The surface this antibody Fv covers on its target, a DUF493 family protein from an unclassified Halobacteriovorax, runs from helices across several strands to the adjoining loops. All structures and binding effects described here are inferred by computation, not observed.

The target sequence is: MVTELEEFKALLDDQYTWPAPYLFKFIVPKEELKTLETLVEGNQITEKPSKHGKYIAVSFTAVCNSSDIVLDMYKKVSTIPGILSL

The binder starts as: VH: EVQLVQSGAEVKKPGSSVKVSCKASGYNALISTYHWVRQAPGQGLEWIGYIDAIFGKTKYAQKFQGRVTLTSDKSTSTAYMELSSLRSEDTAVYYCARLTLDTIEEIVWGQGTTVTVSS VL: DIQMTQSPSSLSASVGDRVTITCRASEHIDDDLSWYQQKPGKVPKLLIYNADSLVEGVPSRFSGSGSGTDFTLTISSLQPEDVATYYCQHFDPLLWTFGQGTRLEIK

Folding the sequences together gives this model.
Amino acid sequence: MVTELEEFKALLDDQYTWPAPYLFKFIVPKEELKTLETLVEGNQITEKPSKHGKYIAVSFTAVCNSSDIVLDMYKKVSTIPGILSL
Amino acid sequence: EVQLVQSGAEVKKPGSSVKVSCKASGYNALISTYHWVRQAPGQGLEWIGYIDAIFGKTKYAQKFQGRVTLTSDKSTSTAYMELSSLRSEDTAVYYCARLTLDTIEEIVWGQGTTVTVSS
Amino acid sequence: DIQMTQSPSSLSASVGDRVTITCRASEHIDDDLSWYQQKPGKVPKLLIYNADSLVEGVPSRFSGSGSGTDFTLTISSLQPEDVATYYCQHFDPLLWTFGQGTRLEIK
């Protein structure tokens, strides 16, 4: 049986010709924004703040050399409490 | 833009289960967090829970804990809601919904799936 | 869990009337409050987010106010097409809580 990770990698490889720009999009608690910035070091984050809300929508585009780089990024940020993918 | 298309209406007997699908299409359809909401006839909106297929996170409203399971299939960009031990009060329109990046409060809704529970 | 209580449960008004619907949260929710309009047979439509921010394309007769626990949706001059049920929602990306709804009808 193909693992869930191998399935996702195959989908990425089917949709992209590497290297390619990949758009990462998340919602994070405001207090975790610095943690996210540290984990995605070297990438320029765009923020869409909620007026008074506790959460921030964030995105950045990274040129990824392979689907493994995409998966590594998701693995890194998955440790952030309260993070959701968009 | 993203569109959410849900499976067709279902008629179920009490005690059985139902599994409603929600297929995403359009830009960035592969990755998302999906919320599920239902509305019984003449009643208000009721949040069921969410699933984030990328981070493997789910959360269910207390009322549904133990009876609902949210899953997804990345290969088909489809989210699923399964509700077990059905009773007549589970008769409702079930909606899937996902957030947009433009405003985190803005929601894209599926068209709804009518589930009728009767003997 | 946070509870959202709307008032009134239903209301009838005439075209041109000022209509006010209130929503009370059981806990302080800052400005994390959305208002939805749902017409019969349709999906809910977001009108207002962050308590007072009007969604682009929503008529300016709709407005929202409040913060903390007490919130108000106002229709300054009711139009026939405003017949709907209105819901408040505490918005949290991890947890949605809806009020029970307010049915609005034309006399």

Numbering is sequential along each chain. Binder residues are marked heavy or light, and each candidate is built on and compared with the template, the best design so far.

If heavy Phe55Leu is made, does binding suffer? No, predicted binding improves, and this candidate becomes the template. In CDR-H2, leucine keeps the ring's contacts with target Tyr74, Ser78, Ile83, Leu84 and Ser85 but gives up Phe26 and Val77. A smaller hydrophobic side chain may fit more comfortably, though the contacts alone do not explain the gain.

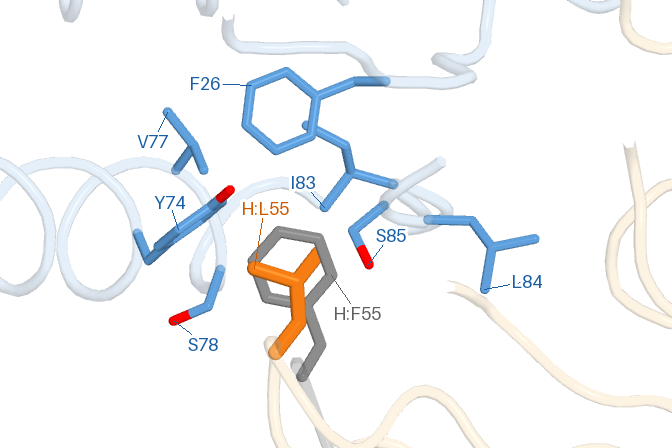
Heavy Phe55Leu is shown near target Tyr74, Ser78 and Ile83, with the old side chain gray, the new one orange and target residues blue. Only one of the repeated predictions is pictured each time, with dashes for its possible hydrogen bonds; a bond that most other predictions lack is treated as absent in the text.

Does the heavy Ile54Leu candidate bind less or more avidly than the template? About equally, by prediction, so the template stays. Either isomer at this CDR-H2 position lies against target Phe8, Tyr74 and Ser85, suggesting that this aromatic patch accepts both branching patterns.

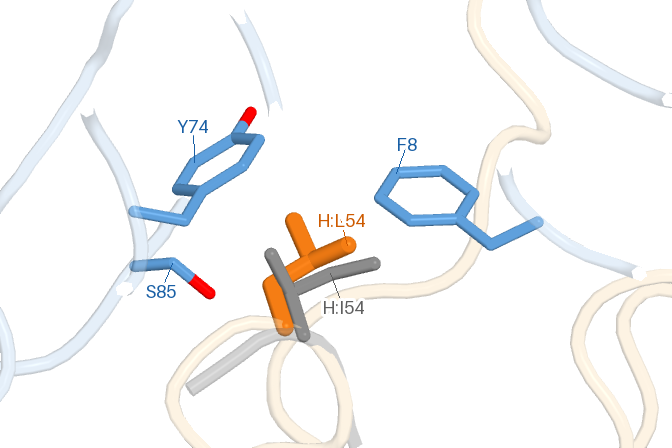
Heavy Ile54Leu is shown beside target Phe8, Tyr74 and Ser85.

Will the target be bound less tightly after light Leu94Trp? No, more tightly in the model, and the swap is kept. The CDR-L3 leucine touches target Gly82 and Leu84. Tryptophan also reaches Ile27, Val28, Pro29 and Tyr55, and hydrogen-bonds to the Gly82 backbone. Its broad ring and polar NH plausibly suit a wide hydrophobic patch bordered by exposed backbone.

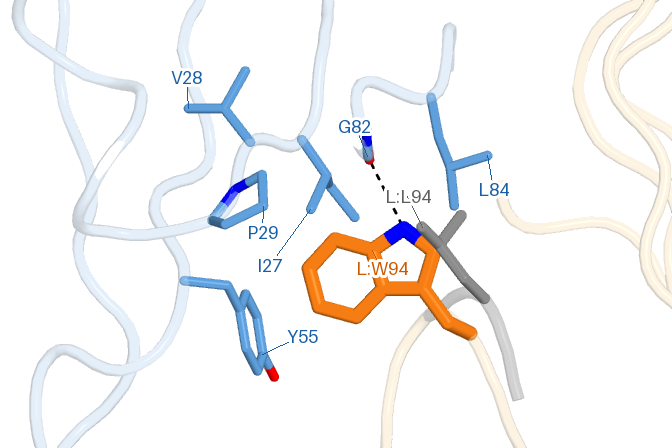
Light Leu94Trp is shown among target Ile27, Val28, Pro29, Tyr55, Gly82 and Leu84.

Would heavy Leu101Asp count as an affinity-maturing swap? No, computed affinity stays about flat, and the template is unchanged. Both residues at this CDR-H3 position only graze target Lys25 and Leu86, and the new negative charge forms no salt bridge with the lysine.

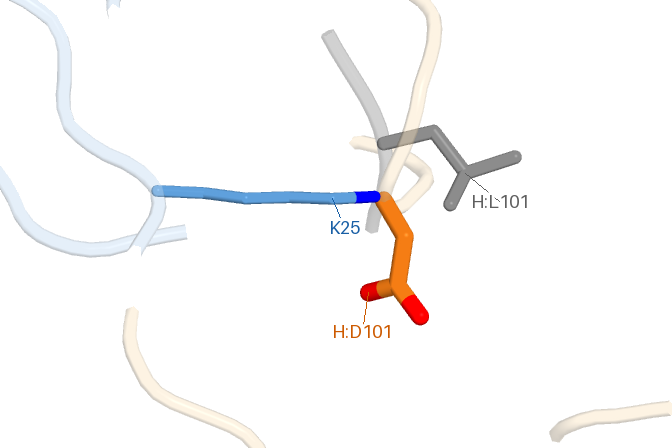
Heavy Leu101Asp is shown near target Lys25.

Does heavy Ile104Leu hurt binding? No, predicted binding is essentially unchanged, and the swap is set aside. The CDR-H3 isoleucine hardly reaches target Tyr55, whereas leucine rests against Ile27, Tyr55 and Ala57. The contacts do not explain why this fuller packing brings no benefit.

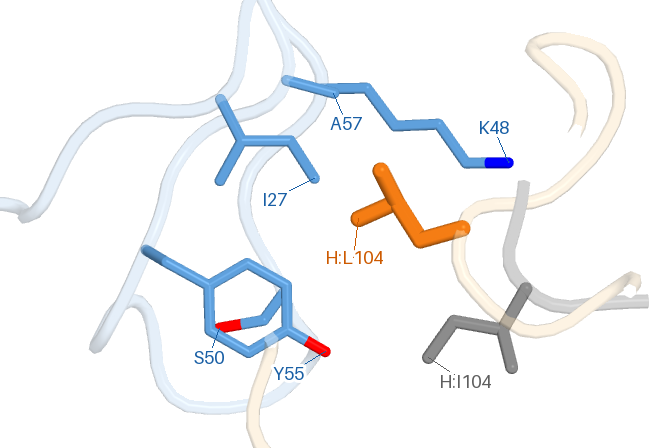
Heavy Ile104Leu is shown with target Ile27, Tyr55 and Ala57.

True or false: with heavy Ile54Leu, now alongside light Trp94, the candidate binds less well than the template? False; it is expected to bind about as well, and isoleucine stays. Both side chains meet target Phe8 and Tyr74, so they again appear interchangeable.

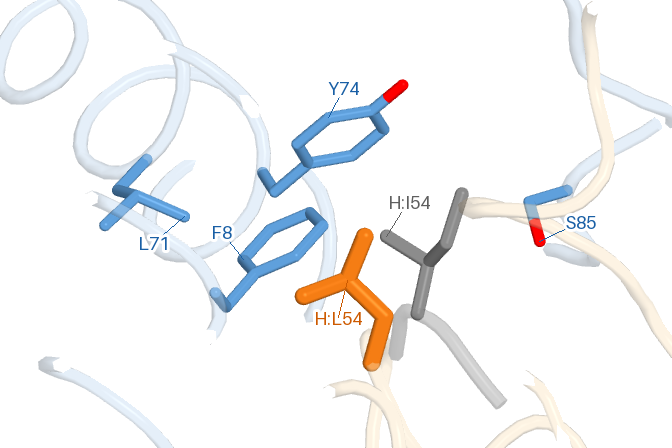
Heavy Ile54Leu is shown with target Phe8, Leu71, Tyr74 and Ser85.

If light Asp30Val is made, does binding suffer? No, it holds steady in the model, and the template stands. Valine keeps this CDR-L1 position's contact with target His52 but cannot keep its salt bridge to Lys54. Light Asp32 also loses its bridge to that lysine, while light Asp92 gains one, which may compensate.

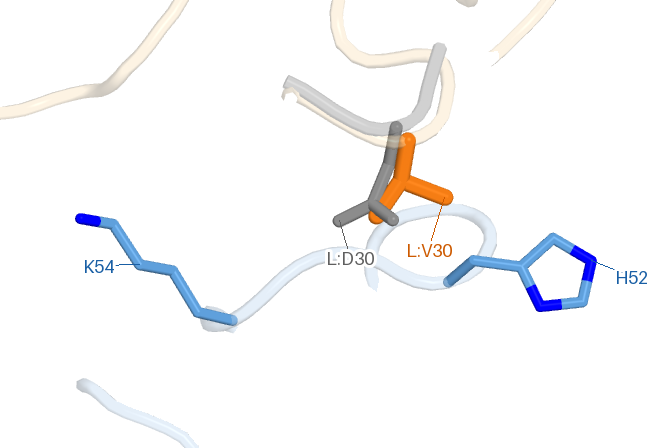
Light Asp30Val is shown beside target His52 and Lys54.

Is the heavy Thr33Val candidate a less or more avid binder? It is predicted to be about equally avid and is not kept. Replacing the hydroxyl with a methyl at this CDR-H1 position removes a hydrogen bond to the target Ser85 backbone and adds contact with Leu84, possibly an even trade.

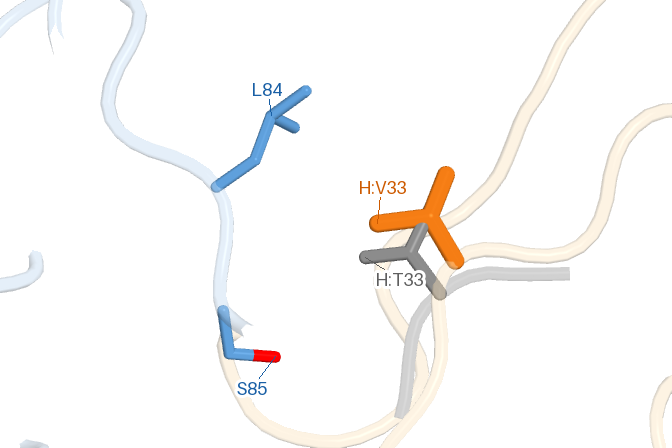
Heavy Thr33Val is shown next to target Leu84 and Ser85.

Will the target be held less tightly after heavy Leu99Ile? No, about as tightly by computation, so leucine remains. Both isomers at this CDR-H3 position touch target Leu86, presumably offering it a similar hydrophobic surface.

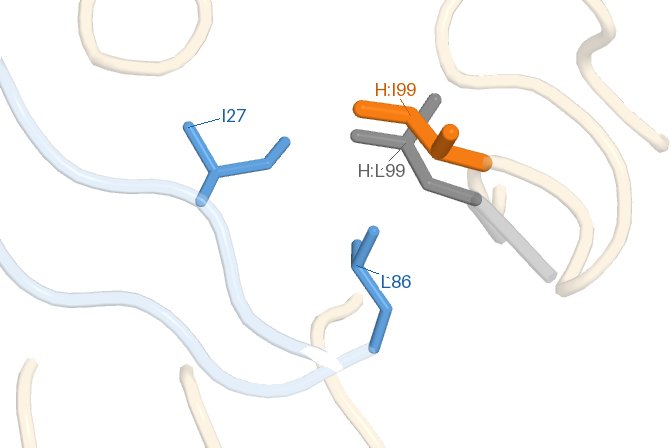
Heavy Leu99Ile is shown with target Ile27 and Leu86.

Would heavy Asp52Leu/heavy Leu99Phe/light Asp52Leu mature affinity? No, predicted affinity erodes sharply, and the candidate is dropped. In CDR-H2, heavy Asp52 hydrogen-bonds to the backbone and side chain of target Ser85; leucine touches Leu84 and Ser85 but cannot replace those bonds. Heavy Phe99 still meets target Leu86. In CDR-L2, light Leu52 loses the aspartate's salt bridge to target Lys51 and finds no lasting partner. The lost polar interactions are a likely cause, but no single swap can be blamed.

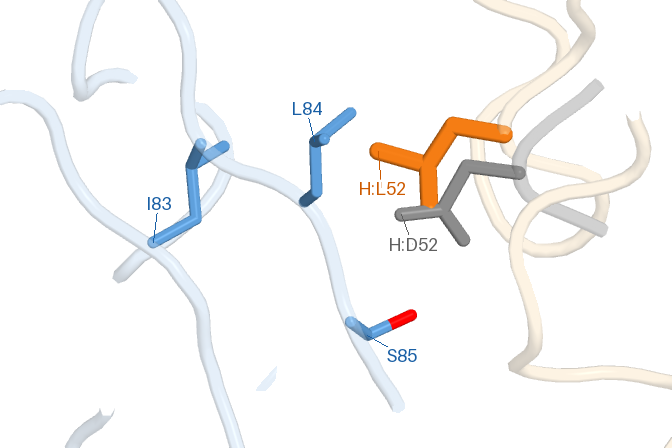
Heavy Asp52Leu is shown beside target Ile83, Leu84 and Ser85.

Does heavy Leu55Gln/heavy Leu99Tyr/light Pro93Lys hurt binding? Yes, it badly hurts modelled binding, and none of the swaps is kept. Heavy Gln55 touches target Ser78 and hydrogen-bonds to Ser85 but leaves Tyr74, Ile83 and Leu84. Heavy Tyr99 stays on target Leu86. In CDR-L3, light Lys93 exchanges proline's packing against target Ile27 and Tyr55 for a hydrogen bond from its own backbone to Tyr55. Polar side chains probably serve these hydrophobic patches poorly, though the effects cannot be separated.

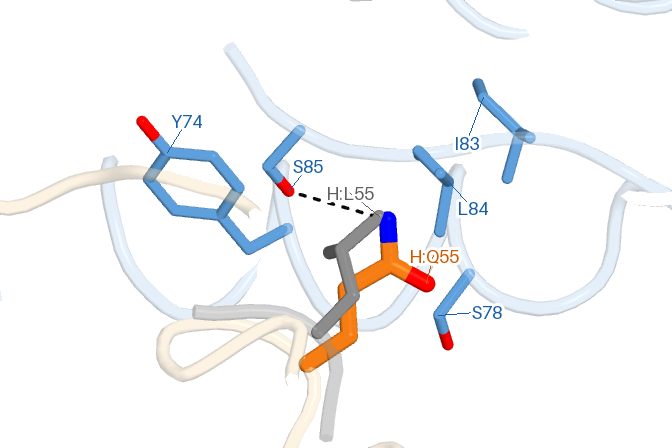
Heavy Leu55Gln is shown among target Tyr74, Ser78, Ile83, Leu84 and Ser85.

True or false: with light Pro93Ile, the candidate no longer binds as well as the template? True; it is predicted to bind far less well, so proline stays. Isoleucine retains target Ile27 and Tyr55 and adds Leu84, so its own contacts do not explain the drop. Some are lost elsewhere, including light Asp30 with target His52 and heavy Ser32 with target Leu86. Proline's rigid ring may hold CDR-L3 in a shape that hydrophobicity alone cannot supply.

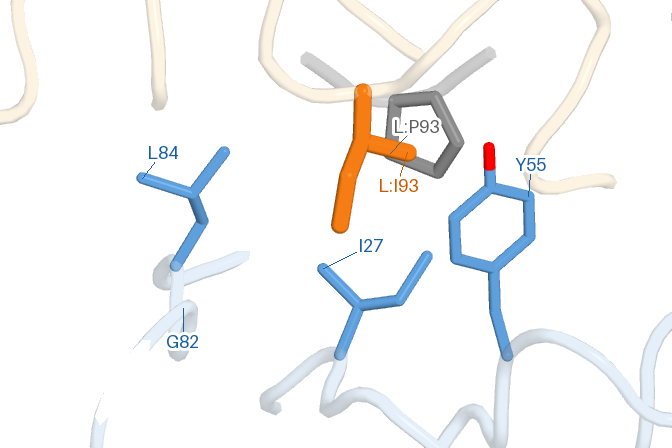
Light Pro93Ile is shown with target Ile27, Tyr55, Gly82 and Leu84.

If heavy Leu30Arg/Leu101Asp/Ile104Leu is made, does binding suffer? No, predicted binding improves, and all three swaps enter the template. In CDR-H1, heavy Leu30 lies against target Leu11 and Gln15, whereas arginine hydrogen-bonds to the backbones of Leu23 and Leu86. Heavy Asp101 bonds through its own backbone to target Lys25, and heavy Leu104 settles against target Ile27, Tyr55 and Ala57. Meanwhile, heavy Thr33 gains a backbone-to-backbone bond with target Ser85, and heavy Leu55 loses touch with target Ile83, Leu84 and Ser85. The two CDR-H3 swaps are each neutral alone, which hints at a role for the long, hydrogen-bonding arginine. It is not tested alone, however, and the gain may need the combination.

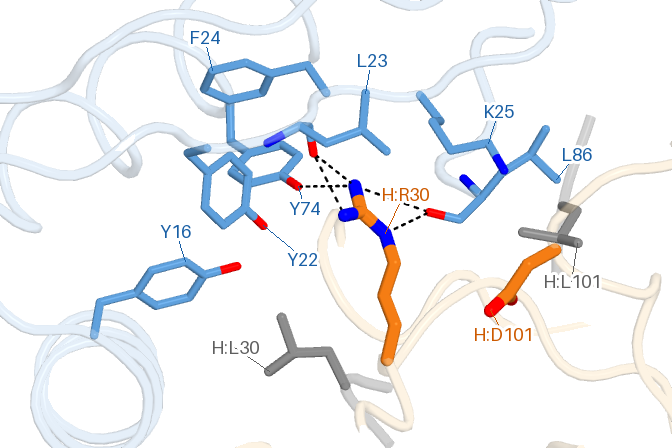
Heavy Leu30Arg/Leu101Asp is shown with target Leu23, Lys25 and Leu86.

Does the light Asp31Thr candidate bind less or more avidly? About equally in the model, so aspartate remains. This CDR-L1 position loses its salt bridge to target Lys51, but threonine hydrogen-bonds to His52 through both backbone and side chain. A small neutral polar residue seems to suffice here.

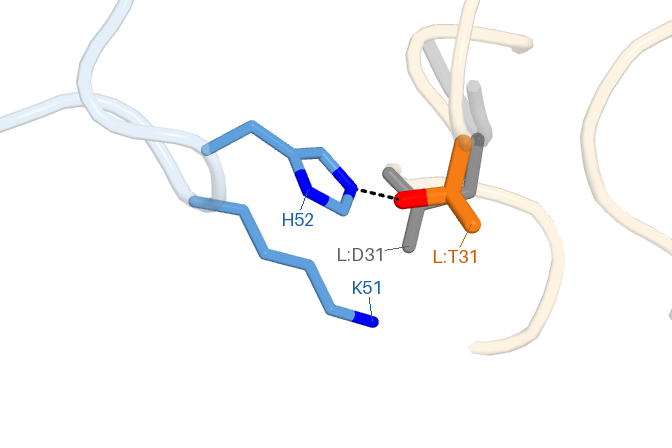
Light Asp31Thr is shown beside target Lys51 and His52.

Will the target be bound less tightly after heavy Ile31Gln/heavy Tyr50Val/light Pro93Phe? Yes, less tightly by prediction, and the template stands. Heavy Gln31 in CDR-H1 loses contact with target Phe8, and the shorter heavy Val50 in CDR-H2 no longer reaches target Leu84. Light Phe93 keeps target Ile27 and Tyr55 and adds His52 and Leu84, while heavy Arg30 loses its hydrogen bonds to the target backbone. Lost packing, the missing proline or both could be responsible.

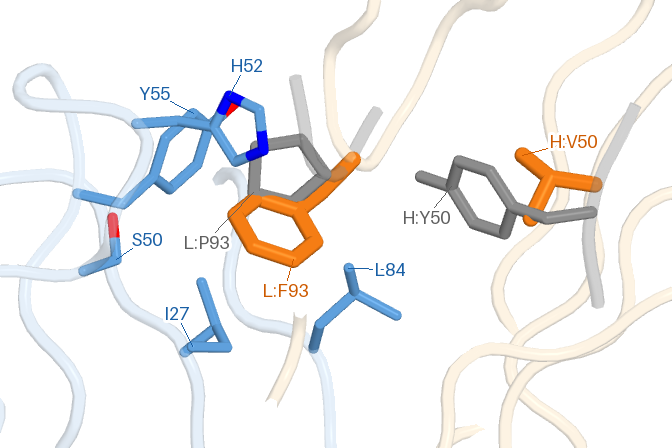
Light Pro93Phe and heavy Tyr50Val are shown with target Ile27, His52, Tyr55 and Leu84.

Would heavy Asp52Tyr be an affinity-maturing swap? No, it greatly erodes computed affinity and is dropped. Tyrosine lies against target Ile83, Leu84 and Ser85 but forfeits the hydrogen bonds to Ser85, and heavy Arg30 loses its bonds too. As with the candidate carrying leucine here, packing seems a poor substitute for a compact hydrogen-bond acceptor.

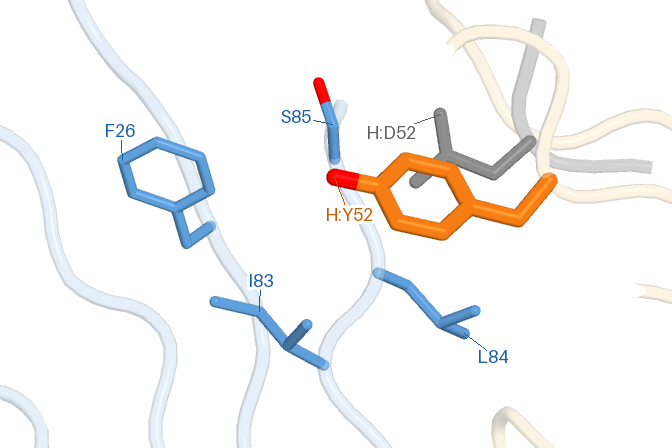
Heavy Asp52Tyr is shown near target Phe26, Ile83, Leu84 and Ser85.

Which design comes out best overall? It carries heavy Leu30Arg/Phe55Leu/Leu101Asp/Ile104Leu and light Leu94Trp, and it is predicted to bind far better than the starting design, with a confidently modelled interface.

Its sequence is: VH: EVQLVQSGAEVKKPGSSVKVSCKASGYNARISTYHWVRQAPGQGLEWIGYIDAILGKTKYAQKFQGRVTLTSDKSTSTAYMELSSLRSEDTAVYYCARLTDDTLEEIVWGQGTTVTVSS VL: DIQMTQSPSSLSASVGDRVTITCRASEHIDDDLSWYQQKPGKVPKLLIYNADSLVEGVPSRFSGSGSGTDFTLTISSLQPEDVATYYCQHFDPWLWTFGQGTRLEIK

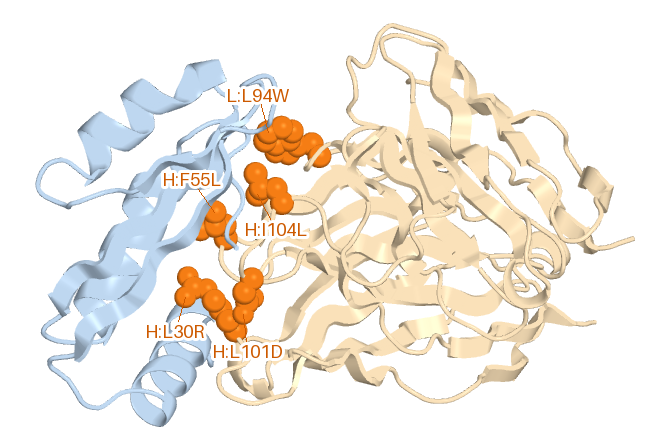
The whole final complex is shown with the target pale blue, the binder pale orange and the side chains that differ from the start as orange spheres.

What does this target want from a binder? Over target Ile27 and Tyr55, the predictions favor a broad tryptophan at light 94 beside a proline at light 93. Near target Tyr74 and Ser78, they prefer leucine to phenylalanine at heavy 55, with either isoleucine or leucine at heavy 54. At target Ser85, they favor the small, hydrogen-bonding heavy Asp52. They also favor heavy Arg30, Asp101 and Leu104 as a set, combining hydrogen bonds with aliphatic packing.

The predictions tolerate valine at heavy 33, isoleucine at heavy 99, and loss of the charge at either light 30 or light 31. They argue against larger hydrophobic residues at heavy 52 and against replacing light Pro93, even when the new side chain touches more of the target. Polar residues at heavy 31 or 55 and a small one at heavy 50 also look unfavorable, though that evidence comes only from combined swaps.